Nanobody variants against a bacterial GFA family protein

The starting design is a nanobody (VHH) modelled against a bacterial GFA family protein, with all three CDR loops at the interface. Structures and outcomes alike are computational, so each verdict comes from a prediction and none from an assay. Numbering runs sequentially along each chain, not by an antibody scheme.

Target sequence: MAAGRCLCGGVRYEIAGELAQPIACHCSQCARTSGNFAAMAACKSEDLRLSAAETLRWYQSSENAQRGFCSRCGGNLFWKTVPGVETYVTVGTLDRPTGLRLSEHIYVGSKSDFYDLTDGLPQKHEW

Starting design: EVQLVESGGGLVQPGGSLRLSCAASGFVYVIIGDSWVRQAPGKGLEWIGRINFIGDKKYNPSLKSLVTISRDNSKNTLYLQMNSLRAEDTATYYCAREVAIFPYGNRRSSEKELYWGQGTTVTVSS

Backbone model:
């Protein structure tokens, strides 16, 4: 059972199920919200339990997607579609060891200019 | 069960306008893109345009001035607005939806699945 939190602990969670292997999203929204890109792993939303949500806020980042973040420390934790049955967890917020490995890069077509991808993983122009 | 159901087709006079709808239901995975495609009688499929999950739109350059794709997430409906219709726009119009699927317990990359509606027929004739 995986668990994680934002930096300050105002948002804490547990996952009572499987996590998919993480993907790295290089789209412009992930760049602006996460500083560079977002590495995220999907789980079933029903498996995600919040053990602390005091500082959790949701931002409607597009017509059908929301991003969960901590209002106190600024940590970005969650992305999900509405409606949808899956929640994506920012893998940097997971307690270590995670047992996860990055599996692919998506939205490489809008990737920022200040880094290269050299890990040999699959790269998709969009998703 | 997932469904895409187009509606709004019919007979329209040249120079007229028409809005097609594509009602979606049953989708539970991330929707990465929605598209409109048409097939004129005796012809192959012609891509009209796409709207991706962040709302970016891309159109077939030859149709760009005649069509507009939009999406209303509250109604789970994709729209195609067509203006200045001509006889050559007579076709069956399909919507299509791509979703991302993660195979839990195993794997590597996300996978895509493509779903199609059954189509709605537009006839442009005087």
């Amino acid at each position: 059972m995986a668990a994680g939190r934002c930096l300050c602990g105002g948002v804490r969670y547990e996952i009572a199920g499987e996590l998919a292997q993480p993907i790295a999203c290089h789209c412009s929204q992930c760049a602006r919200t996460s500083g560079n890109f977002a590495a995220m792993a999907a789980c079933k939303s029903e498996d995600l339990r919040l053990s602390a949500a005091e500082t959790l806020r949701w931002y409607q980042s597009s017509e059908n997607a929301q991003r969960g973040f901590c209002s106190r420390c600024g940590g970005n934790l969650f992305w999900k579609t509405v409606p949808g049955v899956e929640t994506y967890v920012t893998v940097g917020t997971l307690d270590r060891p995670t047992g996860l490995r990055l599996s692919e890069h998506i939205y490489v077509g809008s990737k920022s200019d200040f880094y290269d991808l050299t890990d040999g993983l699959p790269q998709k122009h969009e998703w | 069960e997932v469904q895409l159901v187009e509606s709004g087709g019919g007979l329209v006079q040249p120079g007229g306008s028409l809005r097609l709808s594509c009602a979606a239901s049953g989708f539970v995975y991330v929707i990465i893109g929605d598209s409109w495609v048409r097939q004129a009688p005796g012809k192959g499929l012609e891509w009209i345009g796409r709207i991706n999950f962040i709302g970016d739109k891309k159109y077939n350059p030859s149709l760009k001035s005649l069509v507009t794709i939009s999406r209303d997430n509250s109604k789970n409906t994709l729209y195609l607005q067509m203006n200045s219709l001509r006889a050559e726009d007579t076709a069956t119009y399909y919507c299509a939806r791509e979703v991302a699927i993660f195979p839990y317990g195993n794997r590597r990359s996300s996978e895509k699945e493509l779903y199609w509606g059954q189509g709605t027929t537009v006839t442009v004739s005087s």

The binder's V30, I32, A100 and F102 gather around target W127. Binder V30 and F53 rest on target W79, and binder R50 forms a salt bridge with target E126. In CDR3, Y104 hydrogen-bonds to target E86, while framework N73 reaches target E63 and N64.

The first variant is R107L+S110F, in CDR3. Binder R107 only grazes target Q21, whereas S110 hydrogen-bonds to target E104 and W127. The pair is predicted to destabilize the complex, so the start remains the working design. No reliable pose emerges. Losing the serine hydroxyl may matter, but the two effects are not separated here.

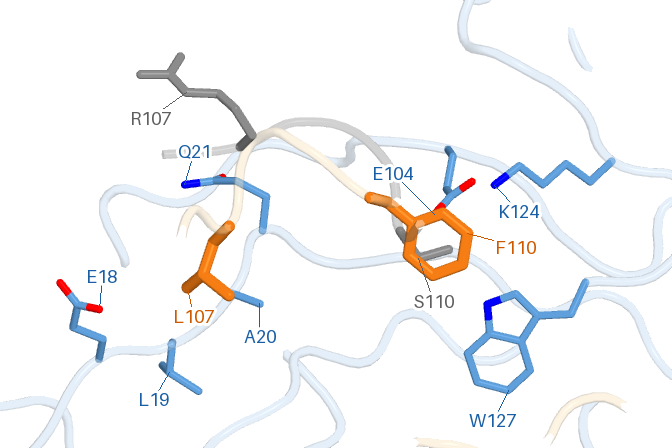
R107L+S110F laid onto the earlier pose, with old side chains gray, new ones orange and target residues, including Q21, E104 and W127, blue. Dashes in these pictures mark polar contacts in a single prediction; only those that persist from model to model count as bonds in the text.

V30E+R107N changes the same arginine along with a CDR1 valine that lies against target W79, Y88 and W127. This too is predicted to destabilize the complex and is dropped. Its placement is uncertain, though burying a carboxylate among aromatic rings would plausibly be costly.

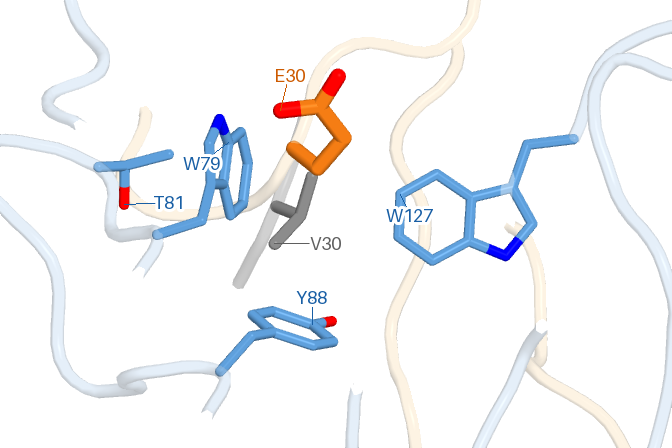
V30E with target W79, T81, Y88 and W127.

R107G alone removes the side chain that brushes target Q21. Predicted stability is about the same, and the replacement is not kept. The glycine has no consistent partner, and binder R108 loses its backbone hydrogen bond to target S103. The arginine appears dispensable, which casts suspicion on S110F and V30E in the earlier pairs.

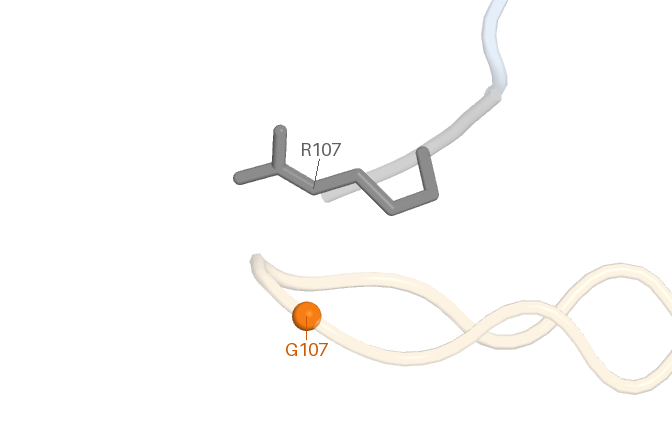
R107G, with the old binder laid onto the new pose and no target residue near enough to draw.

S109T adds a methyl group to a CDR3 serine in faint contact with target S103, E104, P122 and K124. The prediction hardly moves, so serine stays. Threonine settles against target E104 and P122, but binder R108 again loses its bond to target S103, perhaps offsetting the gain.

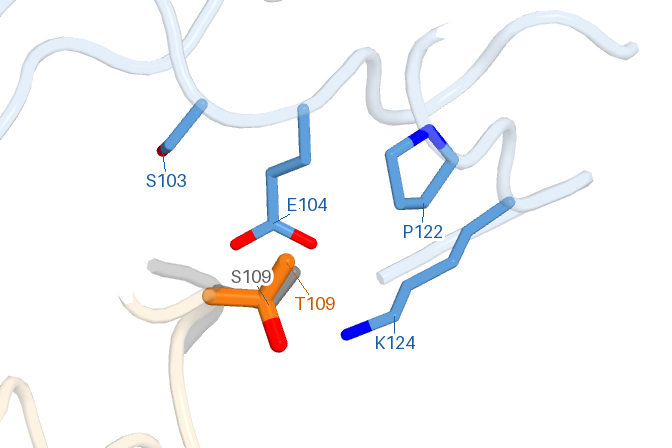
S109T with target S103, E104, P122 and K124.

G105N puts a side chain on a CDR3 glycine that skims target E18. It is predicted to be neutral and is not adopted. The new residue's backbone hydrogen-bonds to E18 while binder S110 loses its bond to target W127, apparently an even trade.

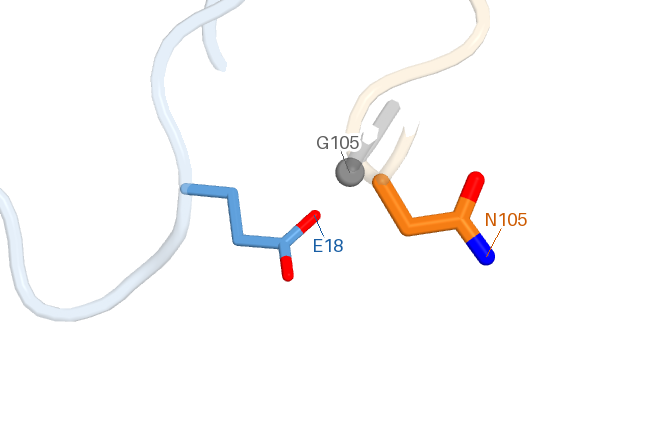
G105N beside target E18.

In N52R+R108H, the CDR2 asparagine being replaced lightly touches target Y107 and E126, and the CDR3 arginine bonds through its backbone to target S103. The combination is predicted to destabilize the complex severely and is discarded. Without a dependable pose, contacts cannot explain the loss or assign it to either replacement.

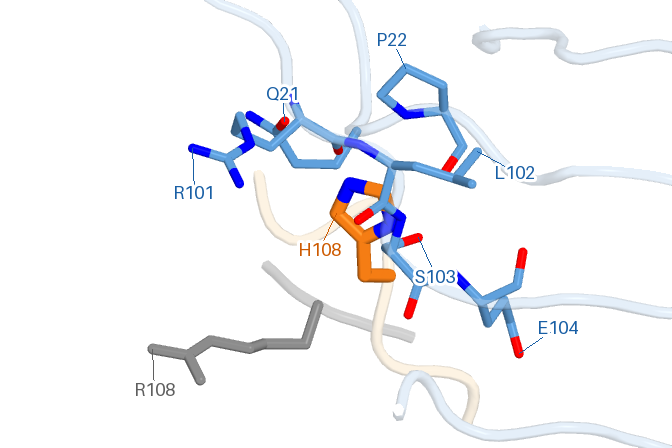
R108H laid onto the earlier pose, near target Q21, P22, S103 and E104.

I54F places an aromatic ring at a CDR2 position with no consistent target contact. It is predicted to stabilize the complex strongly and becomes the working design. F54 lies against target C27, Q29 and Y107, and its neighbour F53 gains target S62, A65 and T81. The longer, flat side chain probably covers a surface that isoleucine cannot reach.

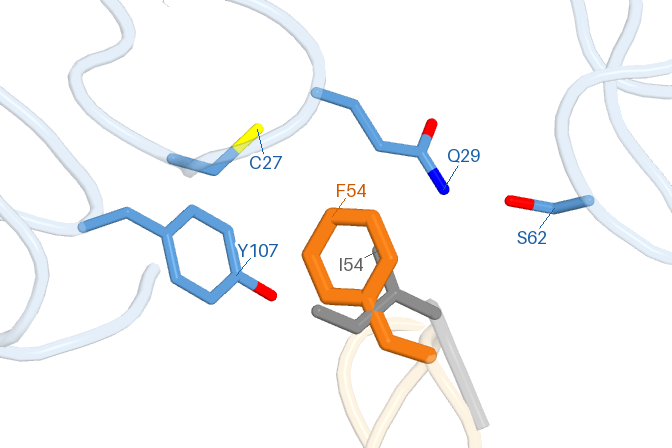
I54F with target C27, Q29, S62 and Y107.

P103L, made on that background, replaces a CDR3 proline that has no regular partner on the target. The variant is predicted to stabilize the complex and is carried forward. L103 meets target A20 and C43, and its backbone hydrogen-bonds to target E86. Leucine offers both a nonpolar side chain and the backbone NH that proline lacks, and either may help. Further along the loop, R108 gains a backbone bond with target Q21 as S110 loses its backbone bond to target E104.

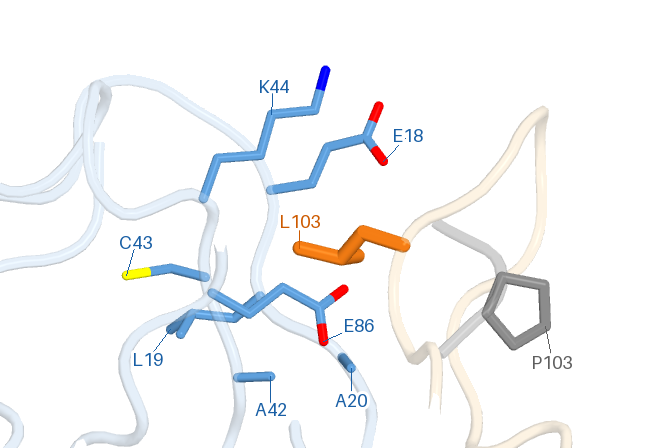
P103L among target residues including A20, C43 and E86.

F53I removes the CDR2 ring that spans target S62, A65, W79 and T81. The predicted effect is to destabilize the complex, so the working design is unchanged. Isoleucine retains only W79. The reduced coverage likely outweighs a new salt bridge between binder K58 and target E126.

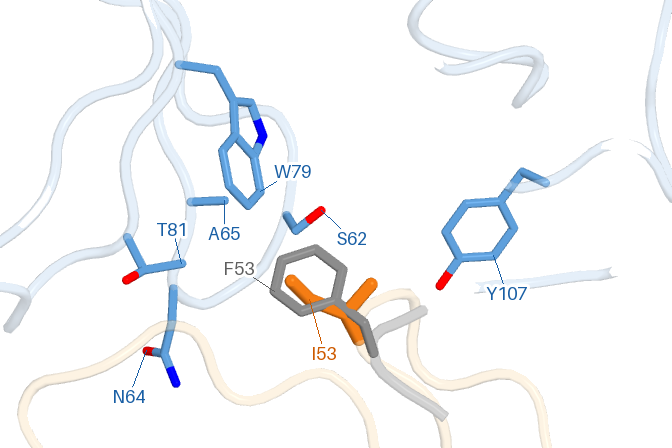
F53I with target residues including S62, A65, W79 and T81.

F102Y adds a hydroxyl to the CDR3 ring lodged among target A20, I23, A42, Y88 and W127. The complex is predicted to be about as stable as before, and the replacement is left out. Tyrosine preserves those contacts and adds hydrogen bonds to target E104 and W127, which may merely repay the cost of taking the hydroxyl out of water.

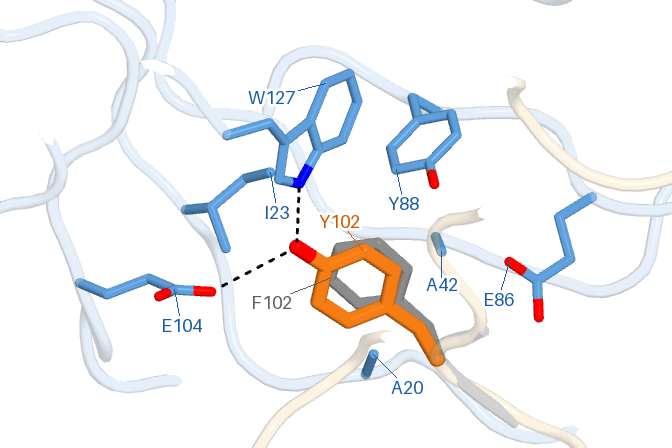
F102Y with target residues including I23, Y88, E104 and W127.

V28T+Y29H alters CDR1, where V28 touches target V85 and pairs with its backbone, and Y29 leans on target V85 and E86. Together they are predicted to destabilize the complex, and neither is kept. T28 preserves the valine's contacts, but H29 scarcely reaches its partners, and binder L103 loses target A20 and C43. The histidine looks the likelier cause, although it is not tested alone.

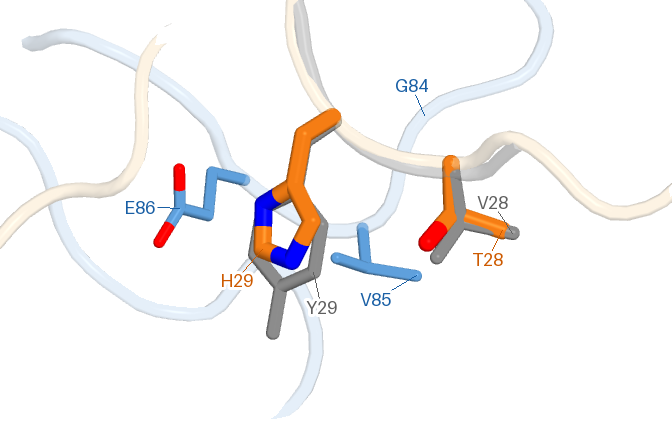
V28T+Y29H with target G84, V85 and E86.

F53I+F102T replaces two rings. Binder F53 covers target S62, A65, W79 and T81, while F102 contacts target A20, I23, A42, Y88 and W127 and bonds through its backbone to E86. The pair is predicted to stabilize the complex and becomes the working design. The pose shifts: I53 holds only W79, T102 touches and hydrogen-bonds to E86, and binder Y104 gains target E18, L19 and A20. Binder Y29 leaves target V85 and E86. Since F53I alone is unfavorable, F102T makes the difference on that background, perhaps by letting CDR3 reseat. Whether it would help with F53 still present is unknown.

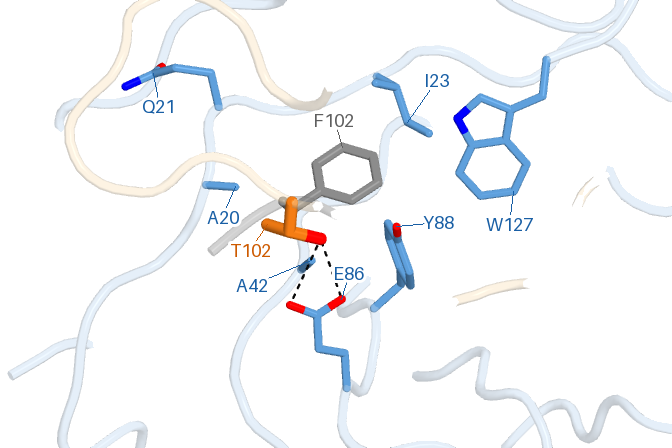
F102T with target residues including A20, I23, E86, Y88 and W127.

S109F replaces a serine that now hydrogen-bonds to target S103 and E104. This is predicted to destabilize the complex, so serine is retained. The ring rests on target P122, and binder Y104 loses its bond to the backbone of target K44. New hydrogen bonds elsewhere in CDR3 apparently do not make up for these losses, including the serine's own bonds.

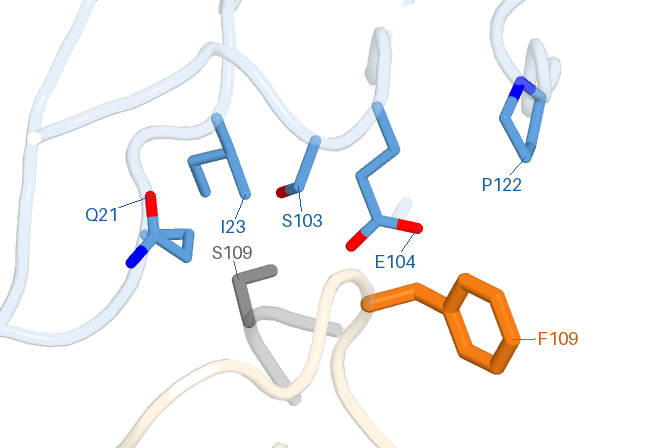
S109F with target Q21, I23, S103, E104 and P122.

N106G strips the side chain from a CDR3 residue at the fringe of target Q21. No real change in stability is predicted, and the working design stands. Glycine makes the same marginal contact, suggesting that the asparagine contributes little.

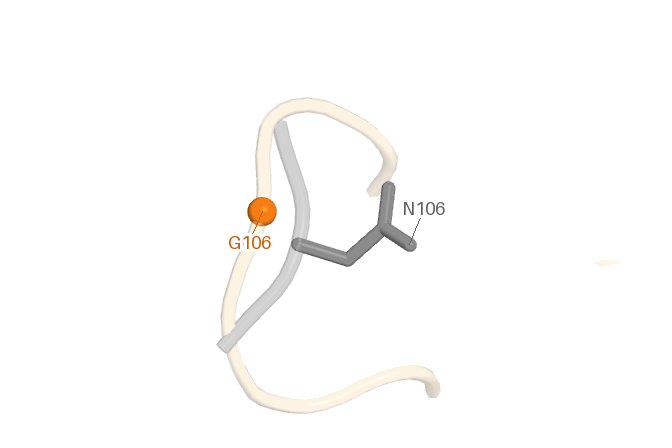
N106G, with no target residue close enough to be drawn.

F54L+S109F changes both the ring on target C27, Q29 and Y107 and the serine bonded to target S103 and E104. The variant is predicted to destabilize the complex and is set aside. L54 keeps C27 and Y107 but misses Q29, and F109 touches target S103 and P122 without the serine's hydrogen bonds. S109F is already unfavorable alone, so the leucine's share is unclear.

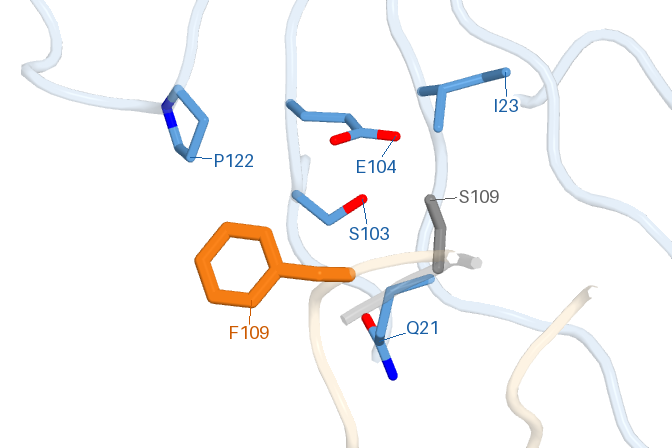
S109F in the paired variant, with target Q21, I23, S103, E104 and P122.

The best design overall carries F53I+I54F+F102T+P103L. It is predicted to form a far more stable complex than the start, and its interface is modelled with confidence.

Final design: EVQLVESGGGLVQPGGSLRLSCAASGFVYVIIGDSWVRQAPGKGLEWIGRINIFGDKKYNPSLKSLVTISRDNSKNTLYLQMNSLRAEDTATYYCAREVAITLYGNRRSSEKELYWGQGTTVTVSS

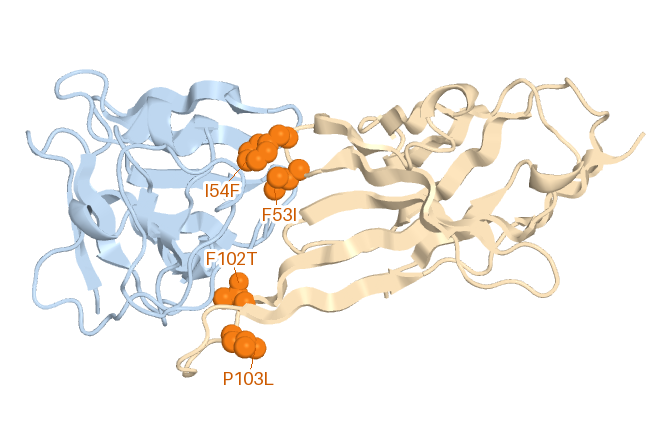
The whole final complex, with the target pale blue, the binder pale orange and side chains that differ from the start as orange spheres.

Against this target, the predictions favor an aromatic side chain at binder position 54, reaching target C27, Q29 and Y107. They also favor a nonpolar face, here binder V30, I32, I53 and A100, over target W79 and W127. Leucine is preferred to proline at binder 103, although its direct contacts are not evident in the final pose. Threonine at 102 with isoleucine at 53 is best treated as a pair, which accompanies binder Y104 spreading over target E18, L19 and A20.

Polar contacts complete the favored interface: binder R50 and N52 to target E126, T102 and Y104 to target E86, N73 to target E63 and N64, and K112 to the backbone of target W127. A small hydroxyl side chain suits binder 109, beside target S103 and E104. Single replacements at binder 105 to 107 make little difference, and extra hydrogen bonds alone do not ensure a gain. The predictions disfavor phenylalanine at 109 and F53I by itself. On the weaker evidence of paired replacements, they also argue against a charge at 30, a bulky ring at 110, V28T+Y29H and N52R+R108H.